Mutating a helical minibinder against GTP cyclohydrolase III

The starting design is an 89-residue helical minibinder that lies across a largely basic, helical surface of GTP cyclohydrolase III from Pyrobaculum calidifontis. All structures here are predictions, and every change in binding is computed from them rather than measured.

Target sequence: MHRVAVVTLRGYREWTESLGPRREHIIQRVQAGLHMALWRHFTSIGAFPHHTRYDAAVALVNNIPTTLIEKAVDKLKKASPVPVEYCIGTGPTPYEAYLSCGEAAGDGDNYAVLAHMDMVDSTHVTRANGPLHVYLQILHIISDLGDLCKRLGCIALYLGGDNVAVLLPEPKAAYEIAERVPVPVRVGVGVAKRPYTAFVKATKALDYLRSHGVVGVKVLK

Starting binder sequence: STQEEFLEMVVDFADDRDEYRAAAEVAEEAGLPDIAEEARRRLKAFLDSGDSDDSDDSDDDDGGKRRETARAYKQNLREEAAELKELDQ

This is the structural model for those sequences.
């Protein structure tokens, strides 16, 4: 089974509304601090975390003991202006694990599978059409990827630029993603017991594709 | 090496005494004495600062859970370090 932790900030919206009309610079600084703390404390235990919203995050936590997830959440509380809650779900896919959060948690003993993906020729498109056009293409791709990931049981997470991380149920899903995305992509896939190690492998596979000018999927198990 | 980079980052990210101790022990076991020494230096600085996160909010009746969590943390680091050593080969 795959294992996902879902982290939420209770009362975050109410807190932001309490800060008065000049609040946005405060909120942006707090959100940057929360993002930094999330990555610091979850990657240090081998998880792969990312925000879905500034008041909510997911983390792939295959093969990570619950006591360590609790420790990471306790550390995250120090960066939060409001209470931090979490739940853990397990399922045959990352998406189903996310949906089952708070139900009876099983073992998340599957090897973690992650993709690190980028677009081929984003630099060329930027030069030809300007950076706004590339940004608009990325928004379209991310929207399509979200729908595809629901069907495949994946979770897609935008990293910035033209880079996307995908929590995969198995390596095979990466080939379907590469086929269905409407532009040429490179997809590096990693498989490991711990999620962040799987992402390290995914990045190594992506770097290989980049350096050889190859479009498609490379898997590093 | 990817293992070395991992353990350097663990020392940099450590945030309580159990994390510093685990980082030092695992780095020593990995044959990375410079990283182990940095973890020990940071542990000393943490303890000398008077910022005792371990005594703040801590439930004095739950020392067994803290020790169990510290043991799990160290073992988890040990296992990830081993995974990354294998990847480096």
């Amino acid at each position: 089974m795959h294992r996902v932790a879902v982290v939420t900030l209770r009362g975050y919206r109410e807190w932001t509304e309490s800060l008065g009309p000049r609040r946005e610079h405060i909120i942006q600084r707090v959100q940057a601090g929360l993002h930094m703390a999330l990555w610091r404390h979850f990657t240090s235990i081998g998880a792969f975390p990312h925000h879905t919203r500034y008041d909510a995050a997911v983390a792939l936590v295959n093969n990570i003991p619950t006591t360590l997830i609790e420790k990471a959440v306790d550390k995250l509380k120090k960066a939060s202006p409001v209470p931090v809650e979490y739940c853990i779900g397990t399922g045959p896919t990352p998406y189903e694990a996310y949906l089952s959060c708070g139900e009876a948690a099983g073992d998340g003993d599957n090897y973690a599978v992650l993709a690190h993906m980028d677009m081929v020729d984003s630099t060329h498109v930027t030069r030809a059409n300007g950076p706004l056009h590339v940004y608009l293409q990325i928004l379209h791709i991310i929207s399509d990827l979200g729908d595809l990931c629901k069907r495949l049981g994946c979770i897609a997470l935008y990293l910035g630029g033209d880079n996307v991380a995908v929590l995969l149920p198995e390596p095979k899903a990466a080939y379907e993603i590469a086929e269905r995305v409407p532009v040429p992509v490179r997809v590096g896939v990693g498989v490991a017991k711990r999620p962040y190690t799987a992402f390290v492998k995914a990045t190594k596979a992506l770097d290989y594709l980049r350096s050889h000018g190859v479009v498609g999927v490379k898997v590093l198990k | 090496s990817t293992q070395e980079e991992f353990l350097e980052m663990v020392v940099d990210f450590a945030d309580d005494r159990d994390e510093y101790r685990a980082a030092a022990e695992v780095a020593e076991e990995a044959g990375l004495p410079d990283i182990a020494e940095e973890a020990r230096r940071r542990l000393k600085a943490f303890l000398d600062s008077g910022d005792s996160d371990d005594s703040d909010d801590s439930d004095d009746d739950d020392g067994g859970k803290r020790r169990e969590t510290a043991r799990a943390y160290k073992q988890n680091l040990r296992e990830e370090a081993a995974e990354l050593k294998e990847l480096d080969q």

The binder makes contact through two regions. Its segment from Phe13 to Glu19, which includes an acidic loop, meets target Arg40, Lys71 and Lys75. Its fourth helix crosses target Ile45 and Leu68, then runs past Arg194 toward Lys201 and Lys204. Each variant is made from the current lead and compared with it, beginning with this design.

The first variant is E19W+K65N. Binder Glu19 forms a salt bridge with target Lys71, and binder Lys65 forms one with target Glu70. Predicted binding is far weaker. The tryptophan lies against target Ile45, Lys71 and Lys75, while the asparagine finds no lasting partner. The added packing probably cannot replace the lost charge pairs, although the two mutations cannot be judged separately.

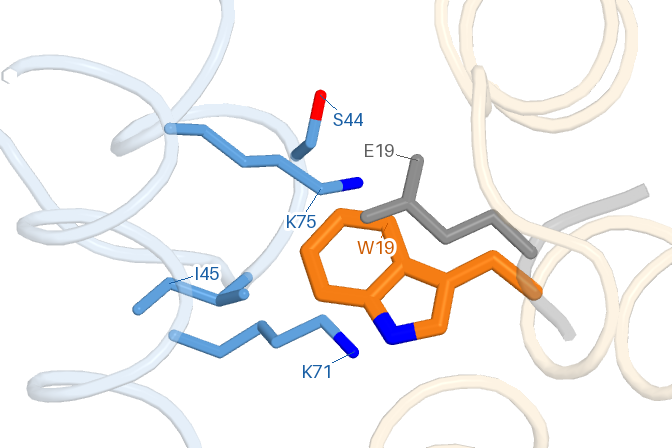
E19W beside target Ser44, Ile45, Lys71 and Lys75, with the old side chain in gray, the new one in orange and target residues in blue. Here and below, any dashes link polar atoms that lie close in one sampled model; the text counts only contacts that most of the models share.

In A14E+T69E, binder Ala14 begins with a backbone hydrogen bond to target Arg40, while binder Thr69 hydrogen-bonds to target Thr67 and touches Lys71. Predicted affinity decreases sharply. The new Glu14 reaches target Ser44 and Lys75 but loses the backbone bond, and binder Glu69 only grazes target Thr67 and Leu68. Extra negative charge seems a poor substitute for well-placed contacts, even on a basic surface.

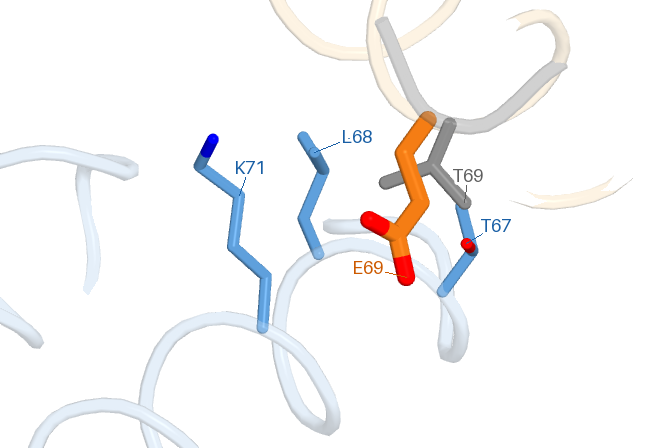
T69E with target Thr67, Leu68 and Lys71.

A72L enlarges an alanine of the fourth helix that rests on target Leu68. Predicted binding is essentially unchanged, and the starting design remains the current lead. The leucine also reaches target Thr67, but binder Thr69 loses its hydrogen bond there and binder Tyr73 leaves target Leu68, so gains and losses may cancel.

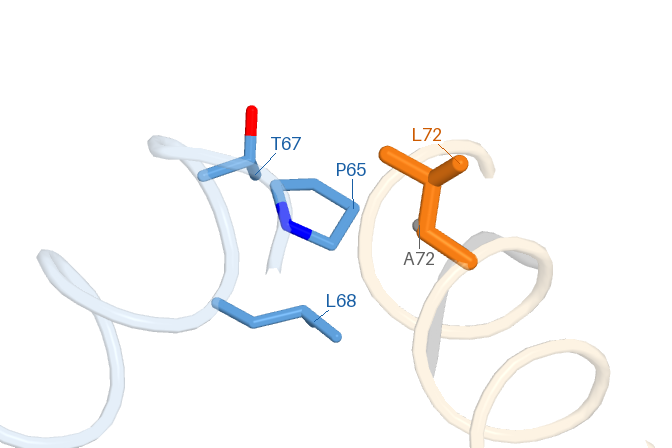
A72L with target Pro65, Thr67 and Leu68.

F13Y+L87T alters both contact regions. Binder Phe13, in the first helix, leans on target Arg40 and bonds to it through the backbone, while binder Leu87 lies against target Lys201 and Lys204. The variant is predicted to bind better and becomes the current lead. The tyrosine keeps its hold on target Arg40 and adds Ser44, and the threonine stays on target Lys201. Binder Thr2 also meets target Val200. More polar side chains may suit these polar surroundings, but neither mutation can be credited alone.

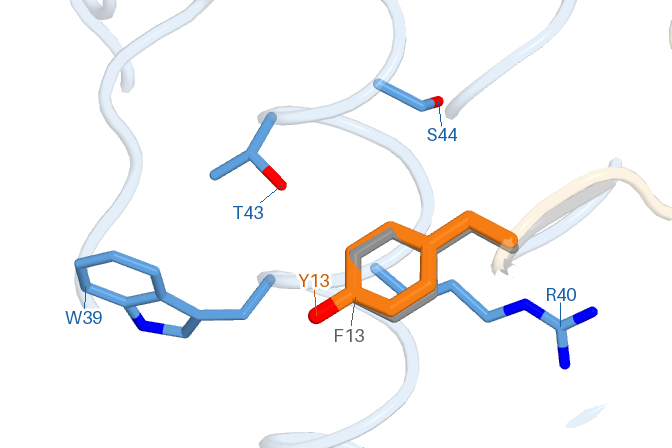
F13Y with target Trp39, Arg40, Thr43 and Ser44.

E83D shortens a glutamate of the fourth helix that touches target Ala192, Lys193 and Thr197 and hydrogen-bonds to the backbone of target Lys193 and Arg194. The mutation is expected to reduce affinity slightly. Aspartate has the same charge but makes only marginal contact with target Lys193 and Arg194, which suggests that reach matters here.

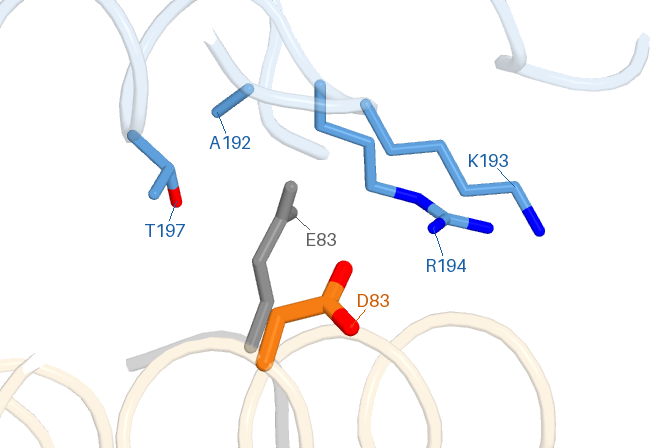
E83D with target Ala192, Lys193, Arg194 and Thr197.

E83W puts a large aromatic ring in place of the same backbone-bonding glutamate. Predicted binding is weaker, so the glutamate stays. The tryptophan covers target Ala192, Thr197 and Lys201 without making the hydrogen bonds. Both replacements give up those bonds, a plausible common cause of their decline.

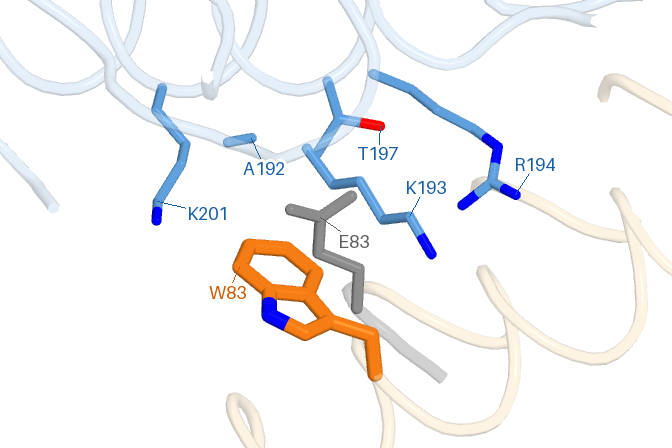
E83W with target Ala192, Lys193, Arg194, Thr197 and Lys201.

D15Y replaces a loop aspartate that, in the current lead, touches target His41 and forms salt bridges with target Arg40, Lys75 and Lys78. Predicted affinity is about the same, and the mutation is not kept. The tyrosine settles against target His41, Lys75 and Lys78 and hydrogen-bonds to the last, apparently making up for the missing charge.

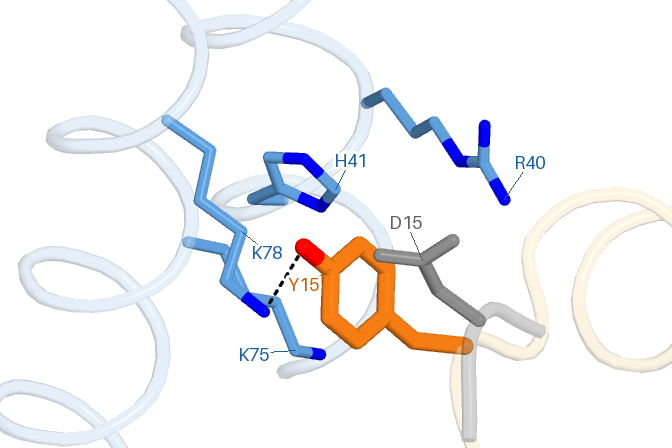
D15Y with target Arg40, His41, Lys75 and Lys78.

N76M changes the middle of the fourth helix, where the asparagine touches target Leu68 and hydrogen-bonds to target Arg194 and the backbone of Ile45. Predicted affinity increases, making this variant the current lead. Methionine packs against target Ile45 and Arg194, while binder Glu79, Glu80 and Glu83 gain salt bridges to target Lys193, Arg194 and Lys201, respectively. A nonpolar side chain probably suits the space between the isoleucine and the arginine's hydrocarbon stem, and the neighboring charge pairs may contribute.

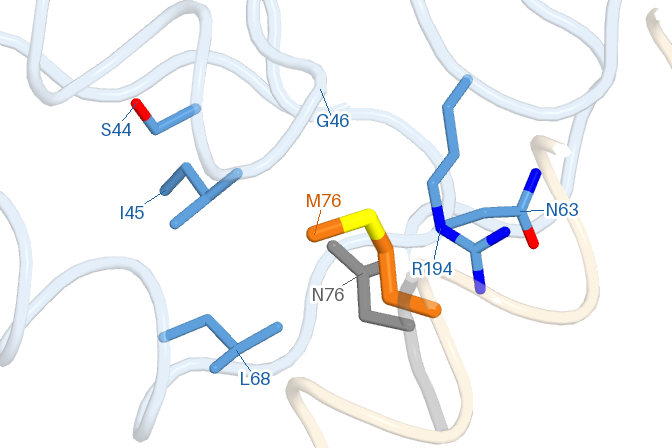
N76M with target Ser44, Ile45, Gly46, Asn63, Leu68 and Arg194.

M76V exchanges that methionine, lying on target Ile45 and Arg194, for a shorter, branched residue. Predicted binding is slightly stronger, and valine is carried into the current lead. It touches target Leu68 and Arg194, and the binder's first helix regains contacts with target Ser44 and Val200 that had lapsed with methionine. The compact side chain may let both helices seat together.

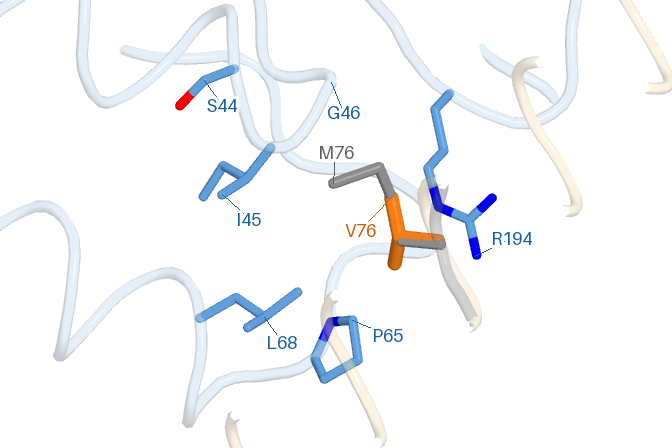
M76V with target Ser44, Ile45, Gly46, Pro65, Leu68 and Arg194.

Y13D+Y73M removes two aromatic rings, those of binder Tyr13, on target Arg40 and Ser44, and binder Tyr73, on target Ile45. This variant is predicted to bind worse. The aspartate keeps the backbone bond to target Arg40 but forms no salt bridge and loses target Ser44. The methionine meets target Leu68 instead of Ile45. Lost ring packing at either site could be responsible.

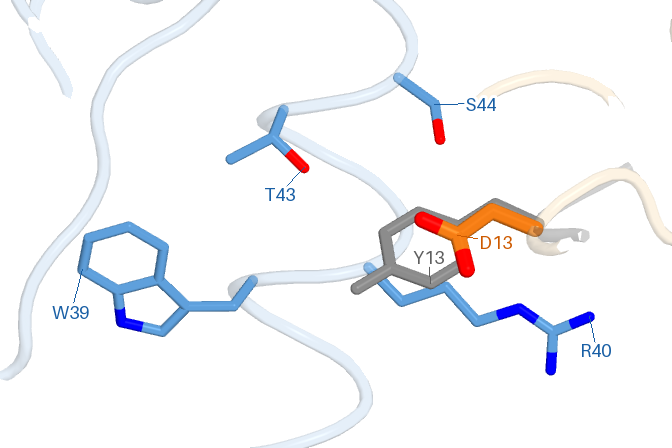
Y13D with target Trp39, Arg40, Thr43 and Ser44.

Y13L changes only the tyrosine that lies on target Arg40 and Ser44. Predicted affinity holds roughly level, and the current lead keeps tyrosine. Leucine preserves both contacts and the backbone bond while adding target Thr43, so a bulky side chain appears sufficient without a ring or hydroxyl.

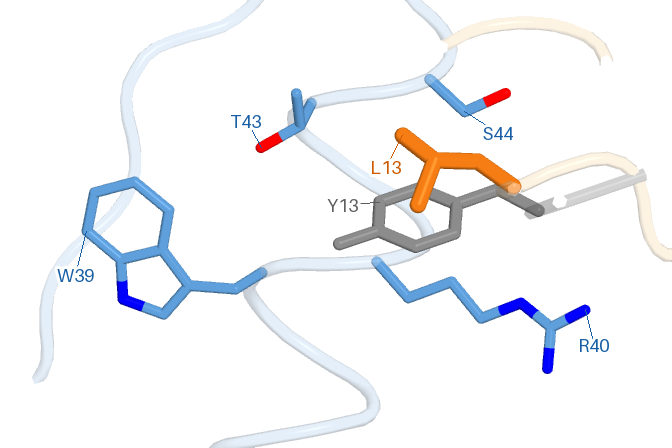
Y13L with target Trp39, Arg40, Thr43 and Ser44.

Y73R+V76Y alters adjacent turns of the fourth helix, where the tyrosine covers target Ile45 and the valine touches target Leu68 and Arg194. The pair is expected to reduce affinity greatly. The arginine scarcely reaches the target, although the new Tyr76 contacts target Ile45, Gly46 and Arg194 and bonds to the glycine backbone. Binder Asp15 also loses its salt bridge to target Arg40. A charge beside the hydrophobic patch, an oversized neighbor, or both may disturb the fit.

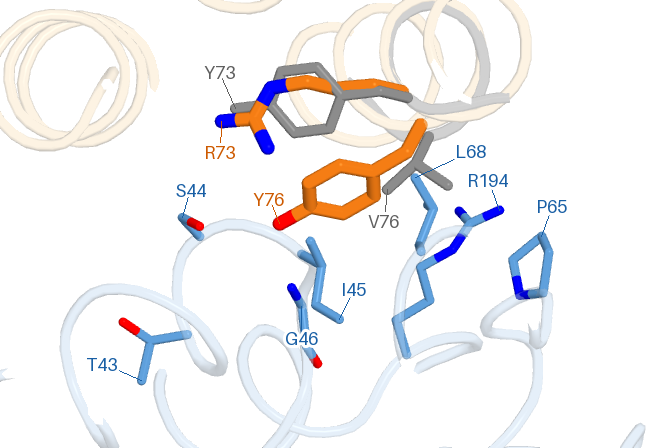
Y73R+V76Y with target Thr43, Ser44, Ile45, Gly46, Pro65, Leu68 and Arg194.

T69R replaces the threonine that hydrogen-bonds to target Thr67 and sits against Thr67 and Lys71. Predicted affinity decreases. The arginine still bonds to target Thr67 and touches Lys71, so its own contacts do not readily explain the result. Repulsion from that lysine may contribute, as may the accompanying loss of the bridge between binder Asp15 and target Arg40.

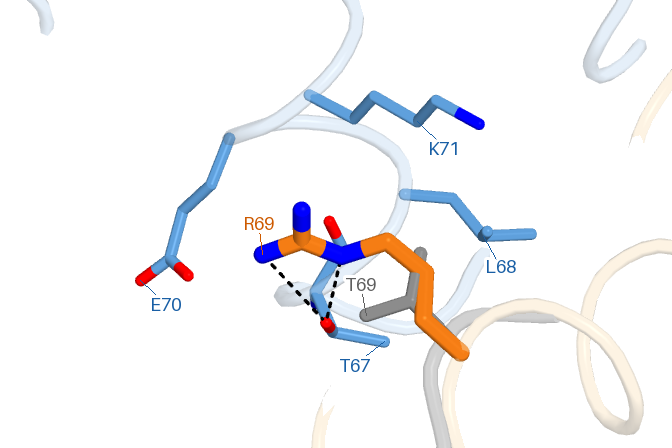
T69R with target Thr67, Leu68, Glu70 and Lys71.

Y73F takes the hydroxyl off the ring that covers target Ile45. The variant is predicted to bind about as well as the current lead and is not adopted. Phenylalanine makes the same contact, implying that the ring does the useful work.

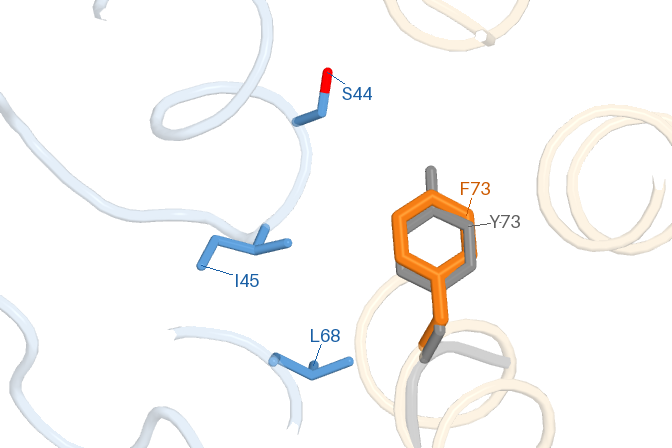
Y73F with target Ser44, Ile45 and Leu68.

T87Q lengthens a threonine that now touches target Lys201 and Lys204 and bonds to the latter through its backbone. Predicted binding is weaker. Glutamine stays on target Lys201 and reaches the backbone of target Lys221, but lets go of Lys204. The shorter residue may seat the end of the helix more closely.

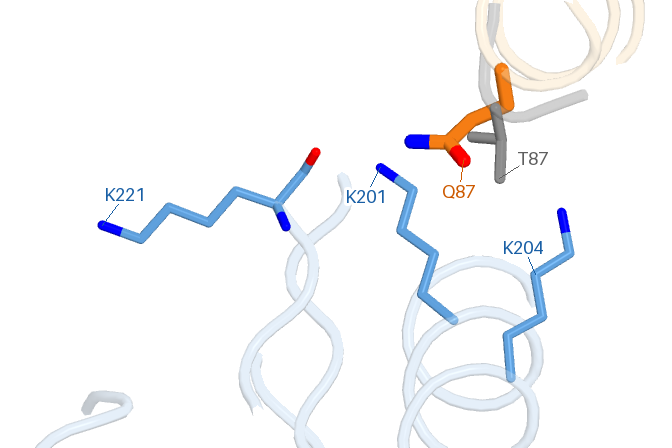
T87Q with target Lys201, Lys204 and Lys221.

The best design overall is therefore the lead reached with M76V, which differs from the start by F13Y+N76V+L87T. It is predicted to bind far better than the starting design, and its interface is modelled with confidence.

Final binder sequence: STQEEFLEMVVDYADDRDEYRAAAEVAEEAGLPDIAEEARRRLKAFLDSGDSDDSDDSDDDDGGKRRETARAYKQVLREEAAELKETDQ

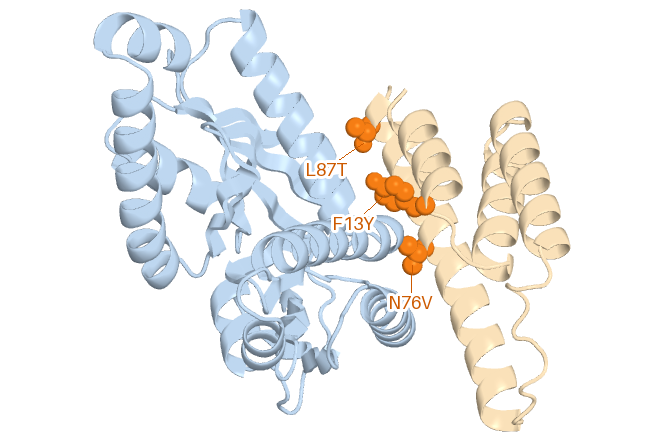
The final complex, with the target in pale blue, the binder in pale orange and the side chains that differ from the start as orange spheres.

For this target, the predictions favor a nonpolar center surrounded by polar, mostly acidic contacts. At the center, binder position 76 does best with a compact hydrophobic residue against target Leu68 and Arg194, and position 73 covers target Ile45 about equally well with tyrosine or phenylalanine. Position 13 accepts tyrosine or leucine against target Arg40 and Ser44. Threonine is favored at 69, beside target Thr67, and at 87, beside target Lys201 and Lys204, while position 83 prefers the reach and hydrogen bonding of glutamate.

Around these, binder Asp15, Asp16, Glu19, Glu79 and Glu80 pair with the target's lysines and arginines, although tyrosine can stand in at 15, and binder Lys65 pairs with target Glu70. The predictions argue against arginine at 69, aspartate or tryptophan at 83, and glutamine at 87. Judged only as pairs, they also disfavor removing the salt bridges at 19 and 65, adding glutamates at 14 and 69, replacing the rings at 13 and 73 with aspartate and methionine, and placing a charge at 73 beside a large ring at 76.